The starting design was an 83-residue helical minibinder, modelled against an archaeal metal-dependent transcriptional regulator.

Target: MYMIKLTRGLEEYLEVLYKLKLKGKKVFRISEIARMTNVSMASVSSAIKRLHELGMVKYERYGYVELTKAGEKYAKKMYESEILIFKFLHEILGVSKNVALEDACKIEHDLSNETLEKLEKFIRKILGGNK

Starting binder: SKDYQEVEKVLQDFSQSDPKDPKVLREIIRRLRKIMDKMGLGPDSREGKALDRAEREVEEDPKMAALILVGVIILLLLKAKNQ

Structure prediction before any mutation:
């Protein structure tokens, strides 16, 4: 699936929202997002409006933000890719945990969705090995 | 970048090959060393040390060698993207 890749900044916002959704919080105010990301409310508002235009979040009157189905799908794919890359760097290459976390994040955001998808498919091929 | 495209080509070729074939593994190692040299990454780099590990594993544990090579490819893609 070779969808248009969001900018790194926009991906980071979706990732925050998705991780909080996994912890049970589905709806956010702009002020809450700004506080959690240590970013000005103006910057958060601009990013959320852009994500809304792209169909990734619902941004309603009164400043409430919620992931759409599309936004959740994008964020879930990104989160799963980051975990796979982290495990690979840490467990296979022996990169220290903190460095592997940092590098996995950079790799997920910096590489195209096409390259990431091909990498993941190939890793699974190698691990599945016998066929 | 040009280096990014070269590394991506290695990934594509490797993904279409038998990852347990020692001849394939050695060729991928050779190609990655050449790209690393052009990128200024020496044998003492994290990537260089990983290639040395992979080369030692080619005959004894070709699956581990392949996994290490994918790891090196990932790190090189990241480095080339930021150039």
């Amino acid at each position: 699936m070779y969808m248009i890749k969001l900018t790194r900044g926009l991906e980071e916002y979706l990732e925050v929202l998705y991780k909080l959704k996994l912890k049970g919080k589905k709806v956010f105010r702009i002020s809450e997002i700004a506080r959690m990301t240590n970013v000005s409310m103006a910057s958060v508002s601009s990013a959320i409006k852009r994500l809304h235009e792209l169909g990734m979040v619902k941004y309603e009157r009164y400043g409430y933000v919620e992931l759409t189905k599309a936004g959740e799908k994008y964020a879930k794919k990104m989160y799963e890719s980051e975990i796979l890359i982290f495990k690979f760097l840490h467990e296979i290459l022996g990169v220290s945990k903190n460095v592997a976390l940092e590098d996995a994040c950079k790799i997920e955001h910096d590489l195209s969705n096409e390259t990431l998808e091909k990498l993941e498919k190939f890793i699974r091929k190698i691990l599945g090995g016998n066929k | 970048s040009k280096d990014y495209q070269e590394v991506e080509k290695v990934l594509q070729d490797f993904s279409q090959s038998d990852p347990k074939d020692p001849k394939v593994l050695r060729e991928i190692i050779r190609r990655l060393r050449k790209i690393m040299d052009k990128m200024g990454l020496g044998p003492d780099s994290r990537e260089g040390k990983a290639l040395d590990r992979a080369e030692r594993e080619v005959e004894e544990d070709p699956k581990m060698a392949a996994l290490i090579l994918v790891g090196v490819i990932i790190l090189l893609l990241l480095k080339a993207k930021n150039q």

The binder's fourth helix lay along a greasy surface formed by the target's Phe88, Leu89, Ile92, Leu93, Ile107, Leu119, Phe122, Ile123, Ile126 and Leu127. Its first helix and the following loop flanked one side, while the third helix offered arginines on the other. Below, residues numbered up to 83 are the binder's and higher numbers are the target's. All structures and binding effects here were predicted, not measured.

The first mutant was Glu8→Ile/Leu11→Ala/Gln16→Arg. Glu8 had hydrogen-bonded to the target's Thr115, Leu11 had rested on Leu119, and Gln16 had no regular partner. In silico, affinity fell sharply, and no reliable pose emerged. Losing both a polar anchor and hydrophobic bulk may have loosened the first helix.

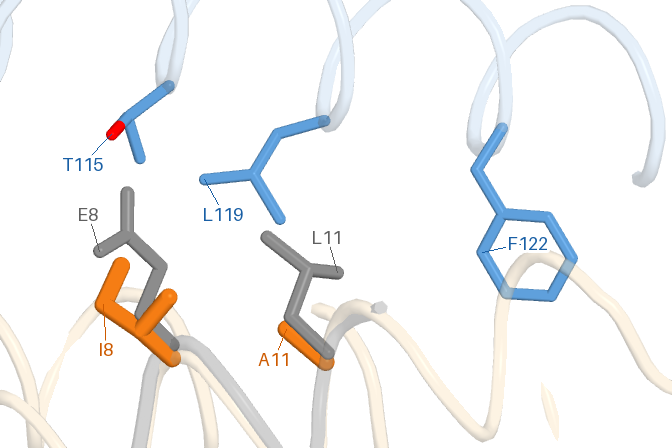
Leu11→Ala and Glu8→Ile near Thr115, Leu119 and Phe122, with old side chains gray, new ones orange and target residues blue. Dashes in these pictures mark polar contacts in a single prediction; the discussion ignores those that don't recur across predictions.

Glu60→Ser changed a third-helix residue with no lasting target contact. It made predicted binding essentially no different, and the baseline was kept. The serine also stayed clear of the target, as befits a position outside the interface.

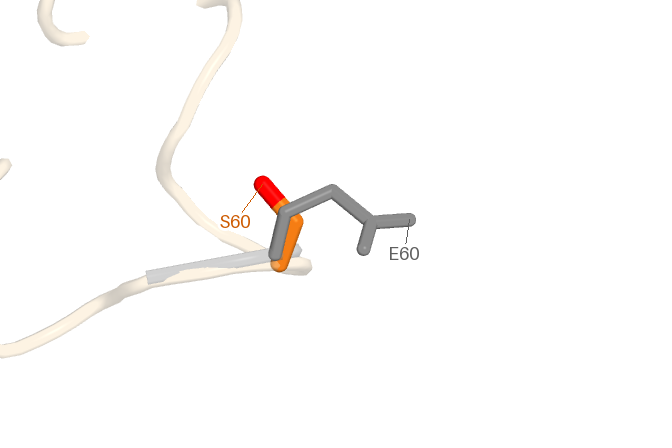
Glu60→Ser, with no target residue near enough to draw.

Glu8→Asp/Ala50→Pro/Ala66→Ser altered the Thr115 hydrogen-bond partner, an alanine grazing Leu93 and another lying against Ile126. Computed against the baseline, the result was flat, and nothing was adopted. The shorter Asp8 hardly reached Thr115, Pro50 settled onto Leu93, and Ser66 stayed on Ile126. Small gains and losses may have cancelled.

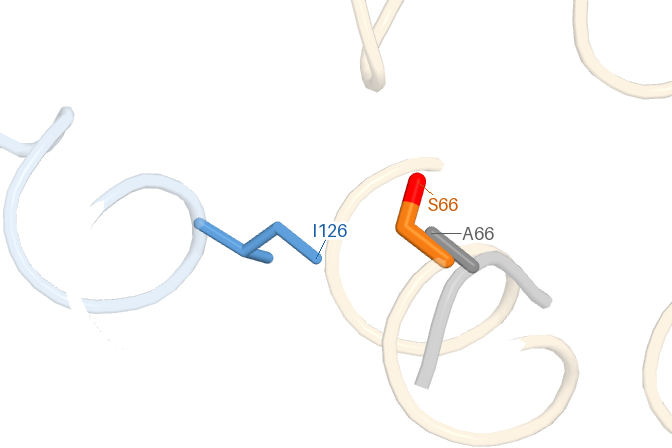
Ala66→Ser beside the target's Ile126.

In Leu11→Ala/Arg46→Gly/Leu77→Phe, the leucines had touched the target's Leu119 and Leu111, and the arginine had formed a salt bridge with Asp103. Modelled affinity dropped steeply, with no dependable pose. Ala11 was a shared suspect with the first mutant, though a flexible glycine in a helix or a bulky ring at 77 could also have hurt.

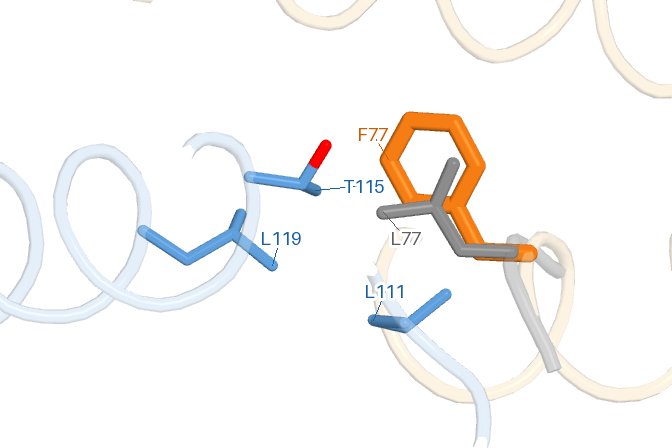
Leu77→Phe near the target's Leu111, Thr115 and Leu119.

Ile68→Val trimmed a fourth-helix side chain that sat against Leu93. Predicted binding was about the same, so isoleucine stayed. The valine only brushed Ile92 and Leu93, suggesting that the missing methyl group had contributed little.

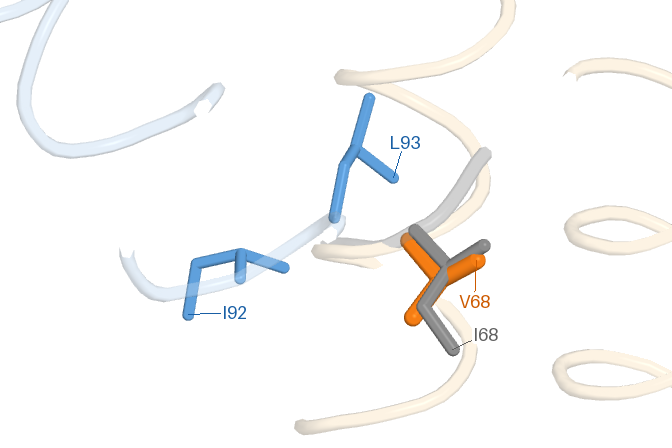
Ile68→Val beside the target's Ile92 and Leu93.

Ile74→Met replaced a residue in the middle of the fourth helix's binding face, where it met Phe88, Ile107 and Leu119. The computed outcome was positive, and this became the baseline. Methionine kept Phe88 and Leu119 and exchanged Ile107 for Ile85. Its longer, unbranched chain probably reached further into the hydrophobic recess.

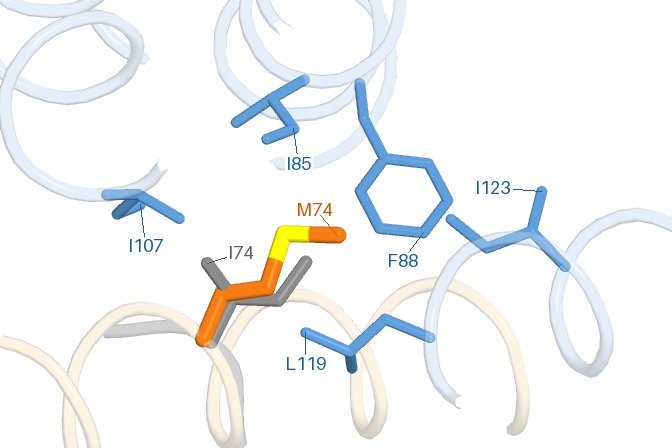
Ile74→Met among the target's Ile85, Phe88, Ile107, Leu119 and Ile123.

Next came Tyr4→Ala/Arg53→Gln/Val70→Pro. In the new baseline, Tyr4 leaned on Leu111, Arg53 hydrogen-bonded to the Ile92 backbone, and Val70 nestled against Phe88, Phe122 and Ile123. In silico, affinity declined. Ala4 lost contact, Gln53 only skimmed Ile92, and the Glu8 bond to Thr115 disappeared. Pro70 kept the valine's neighbours, although a mid-helix proline may have strained the backbone.

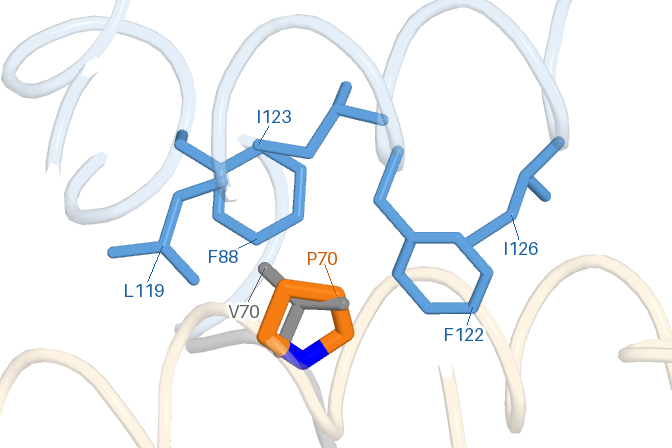
Val70→Pro facing the target's Phe88, Leu119, Phe122, Ile123 and Ile126.

Glu8→Ile/Phe14→Tyr/Leu77→Lys changed the residues contacting Thr115, Phe122 and Leu111, respectively. It made predicted binding much weaker and left the pose uncertain. Putting a charge and a hydroxyl against nonpolar partners, while removing a hydrogen-bonding group, was a plausible cause.

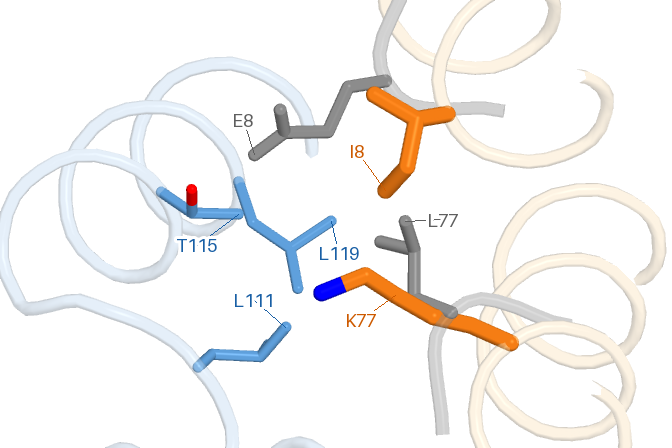
Leu77→Lys and Glu8→Ile near the target's Leu111, Thr115 and Leu119.

In Leu11→Ala/Phe14→Asp/Leu67→Tyr, the old residues had covered Leu119, Phe122, and a patch made of Phe88, Ile92, Ile126 and Leu127. The computed result was strongly negative, without a credible pose. Ala11 and Asp14 together stripped away much hydrophobic surface, so the tyrosine could not be judged separately.

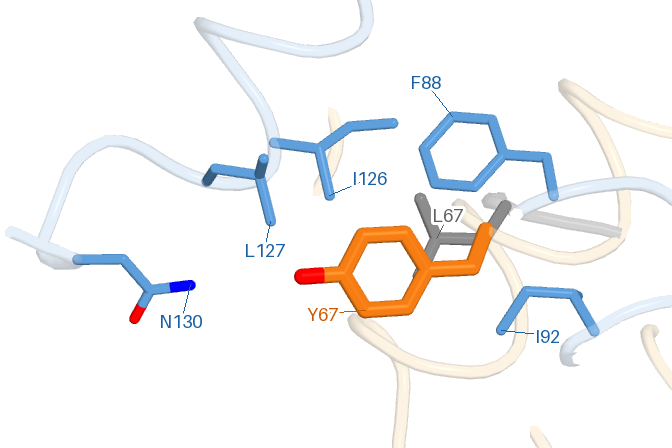
Leu67→Tyr near the target's Phe88, Ile92, Ile126, Leu127 and Asn130.

Glu8→Asp/Leu67→Trp/Leu78→Gly revisited the Thr115 bond and the same patch, and removed a side chain lying across Lys106, Ile107 and Asp110. Modelled affinity was far lower, and no binding mode could be trusted. Asp8 had appeared in a neutral mutant, so suspicion fell on crowding by tryptophan or on the gap and helix flexibility left by glycine.

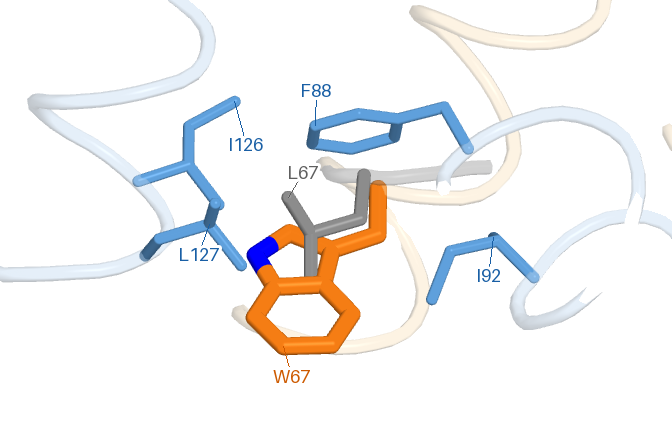
Leu67→Trp against the target's Phe88, Ile92, Ile126 and Leu127.

Glu8→Leu/Lys20→Thr/Arg46→Lys altered the Thr115 partner, a loop lysine grazing Ile126 and Gly129, and the salt bridge to Asp103. Predicted binding became weaker. Lys46 preserved the bridge, but neither Leu8 nor Thr20 held on to the target, and the binder's Ser17 and Lys63 lost contacts with Lys125 and Leu127. The cost probably lay among those losses.

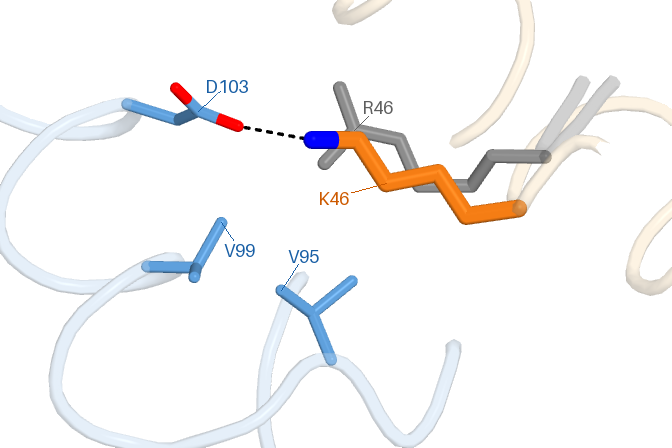
Arg46→Lys near the target's Val95, Val99 and Asp103.

Leu11→Met/Gln16→Gly/Leu67→Arg changed the leucine on Leu119, a loop residue with no partner, and the leucine on the Phe88 patch. Computed against the baseline, binding improved, and all three mutations were carried forward. Met11 spread across Lys118, Leu119 and Phe122. Arg67 gave up Ile126 but retained Phe88, Ile92 and Leu127, presumably using its aliphatic stem while its charge stayed exposed. Some contacts around the loop were lost, and no single mutation could claim the gain.

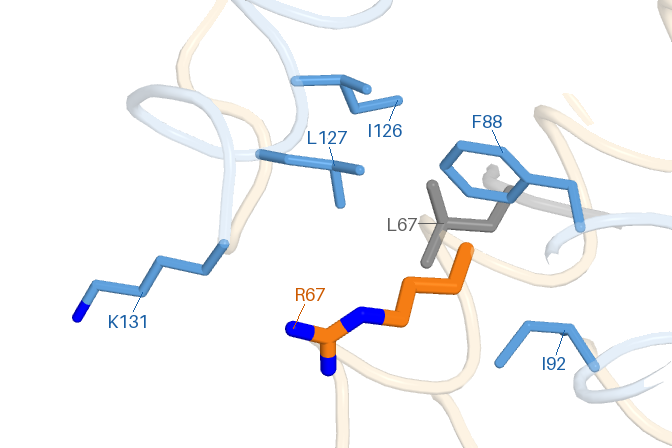
Leu67→Arg near the target's Phe88, Ile92, Ile126, Leu127 and Lys131.

Leu78→Met replaced a side chain now touching Asp103, Lys106 and Ile107. In silico, affinity decreased. Methionine met the same partners, while the binder's Ala66 slipped off Ile126. The local contacts did not explain the decline, though leucine's more compact shape may have fitted better.

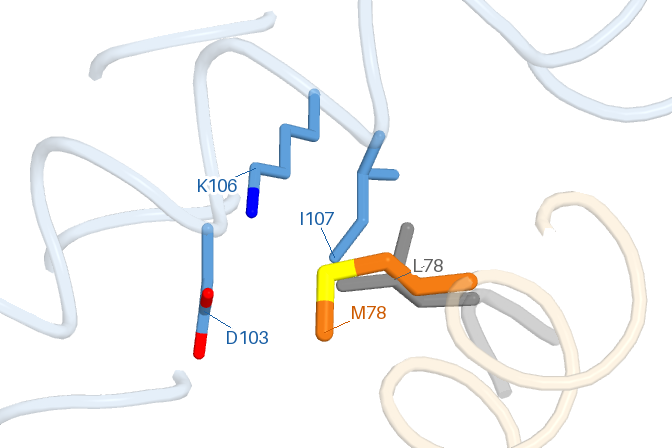
Leu78→Met beside the target's Asp103, Lys106 and Ile107.

Then came Glu8→Arg/Pro19→Ala/Lys81→Gln. By now Glu8 both bonded to Thr115 and formed a salt bridge with Lys118, while Pro19 lay on Ile126 and Lys81 on Leu111. Predicted binding became much weaker. Arg8 kept the hydrogen bond but put a positive charge beside the target's Lys118, a likely source of repulsion. Ala19 scarcely reached Ile126, and a new bond from Gln81 to the Asp110 backbone did not compensate.

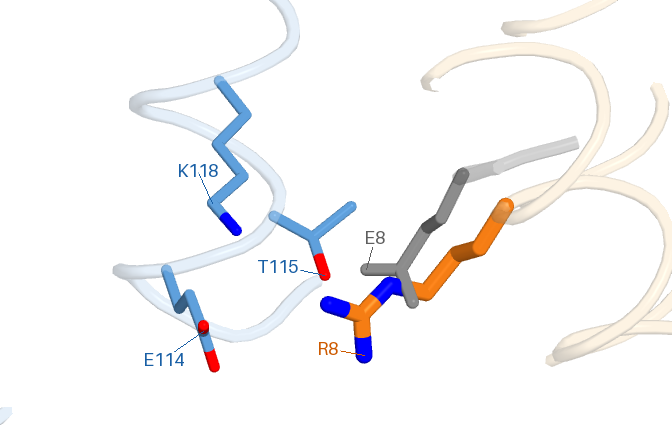
Glu8→Arg near the target's Glu114, Thr115 and Lys118.

In Tyr4→Asp/Met74→Phe/Leu75→Ile, the tyrosine had covered Leu111 and bonded to Thr115, the methionine had met Ile85, Phe88, Leu89 and Leu119, and the leucine had touched Leu89 and Leu93. The computed outcome was heavily negative, with no convincing pose. A rigid ring may not have fitted the recess at 74, and aspartate could hardly replace the tyrosine's broad face.

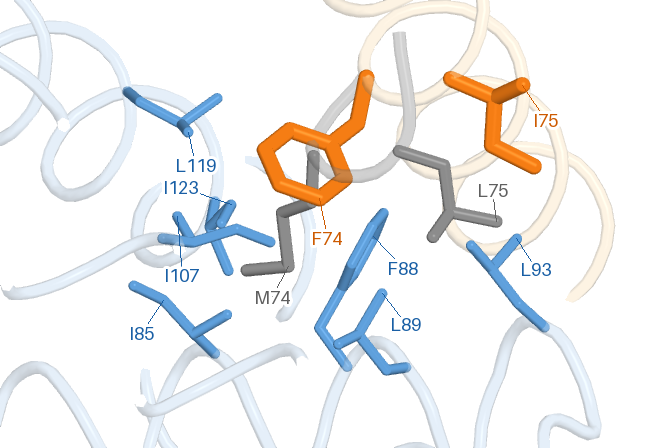
Met74→Phe and Leu75→Ile near the target's Ile85, Phe88, Leu89, Leu93 and Leu119.

Arg46→Thr/Lys63→Gln/Ile73→Val changed the Asp103 salt bridge, a lysine now close to the target's like-charged Lys131, and an isoleucine against Phe122. Modelled affinity rose, and this became the baseline. Gln63 hydrogen-bonded to the backbone of Leu127 and Asn130, Val73 stayed on Phe122, and Val70 picked up Leu127. Thr46 merely brushed Val95, so the salt bridge was dispensable here. Trading repulsion for hydrogen bonds at 63 was the likeliest benefit, though it was not tested alone.

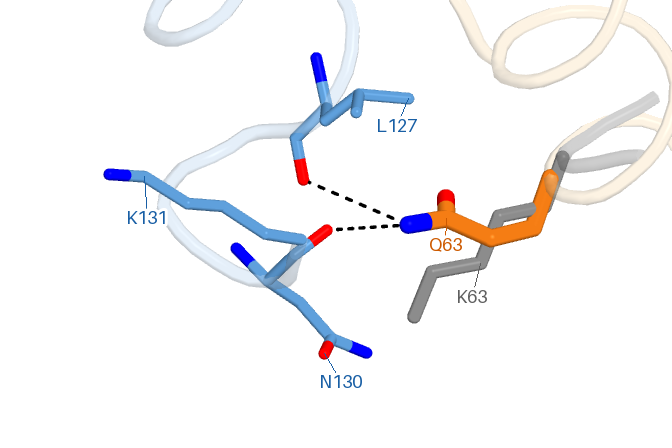
Lys63→Gln near the target's Leu127, Asn130 and Lys131.

Tyr4→Arg/Arg53→Tyr/Val73→Gln replaced the residues engaging Leu111 and Thr115, the Ile92 backbone, and Phe122. Predicted binding was far weaker, and the pose was unreliable. Each swap changed the chemistry facing the target, so any could have contributed, including the polar amide set against Phe122.

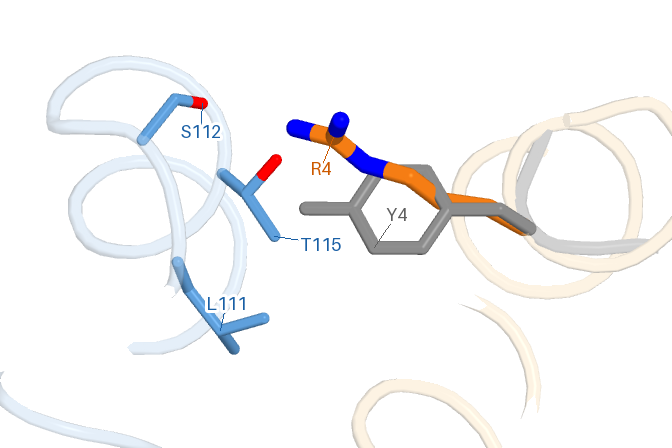
Tyr4→Arg near the target's Leu111, Ser112 and Thr115, with the mutant overlaid on the baseline's pose.

In Arg53→Leu/Arg67→Thr/Met74→Gln, Arg53 had bonded to the Ile92 backbone, Arg67 had covered its patch and now bonded to the Lys131 backbone, and Met74 had filled the recess. The computed result was strongly negative. Leu53 lost contact, Thr67 reached neither Leu127 nor Lys131, and the Glu8 salt bridge broke. Gln74 kept most of methionine's neighbours, but burying an amide among them was probably costly.

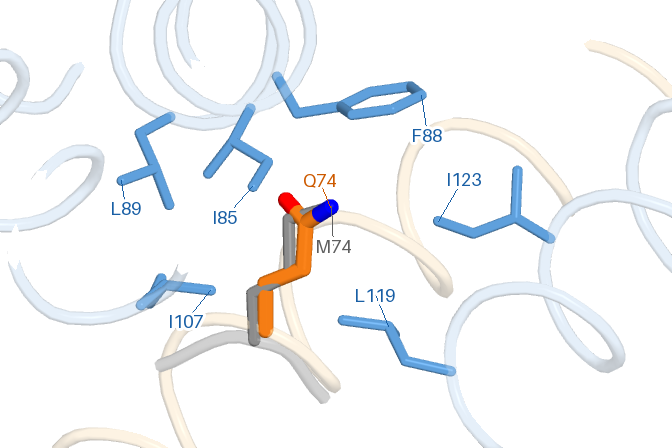
Met74→Gln among the target's Ile85, Phe88, Leu89, Ile107, Leu119 and Ile123.

Tyr4→Arg/Ile68→Val/Val73→Leu altered the tyrosine on Leu111 and Thr115 and the residues against Ile92 and Phe122. In silico, affinity fell markedly. Arg4 and Leu73 made only glancing contact, while Val68 stayed on Ile92. The binder's Phe14 and Ser15 gained Phe122, but Met11 lost it and Glu8 lost its bridge to Lys118, suggesting that the first helix had shifted. Since Val68 alone had been neutral, positions 4 and 73 were the likelier causes.

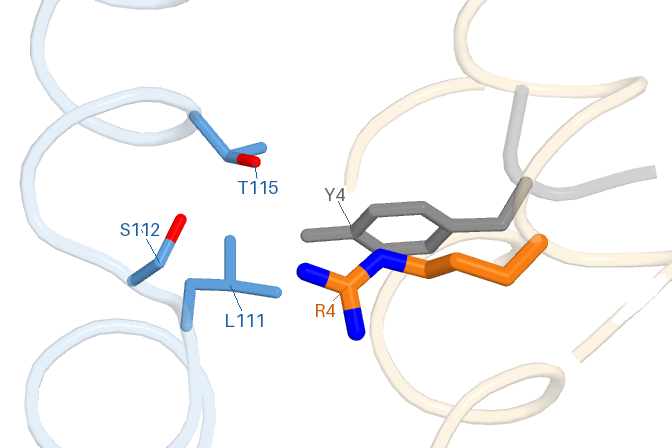
Tyr4→Arg near the target's Leu111, Ser112 and Thr115.

The best design therefore carried Leu11→Met/Gln16→Gly/Arg46→Thr/Lys63→Gln/Leu67→Arg/Ile73→Val/Ile74→Met. It was predicted to bind far better than the start, with a confidently modelled interface.

Final binder: SKDYQEVEKVMQDFSGSDPKDPKVLREIIRRLRKIMDKMGLGPDSTEGKALDRAEREVEEDPQMAARILVGVVMLLLLKAKNQ

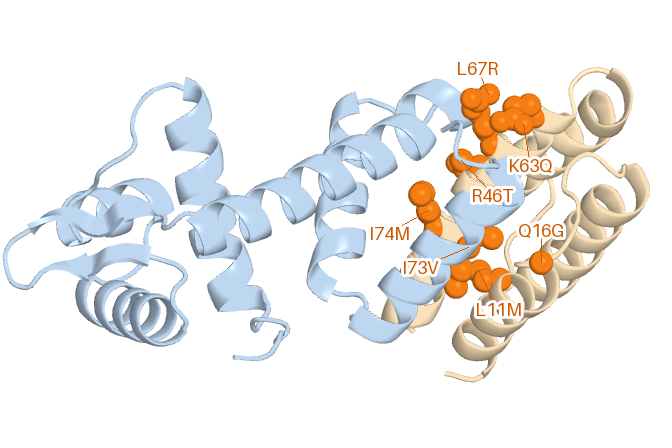
The final complex, with the target pale blue, the binder pale orange and side chains differing from the start as orange spheres.

For this target, the predictions favored a fourth helix presenting aliphatic side chains through Val70, Val73, Met74, Leu75, Leu77 and Leu78. Single mutations gave the firmest evidence: methionine over isoleucine at 74, leucine over methionine at 78, and latitude at 60 and 68. On the first helix, they favored Tyr4 over the target's Leu111 and Thr115, an acidic residue at 8 by Thr115 and Lys118, and a long hydrophobic residue at 11 across Leu119 and Phe122. At the edges, they favored side chains able to hydrogen-bond to exposed target backbone, namely Arg53, Gln63 and Arg67, whereas the salt bridge from 46 could be given up.

The predictions disfavored alanine at 11, aromatic rings at 67, 74 or 77, polar groups on the hydrophobic face, proline or glycine within the fourth helix, and positive charge directly beside the target's Lys118 or like Lys63's near Lys131. These warnings came from combined mutations, so each is an inference.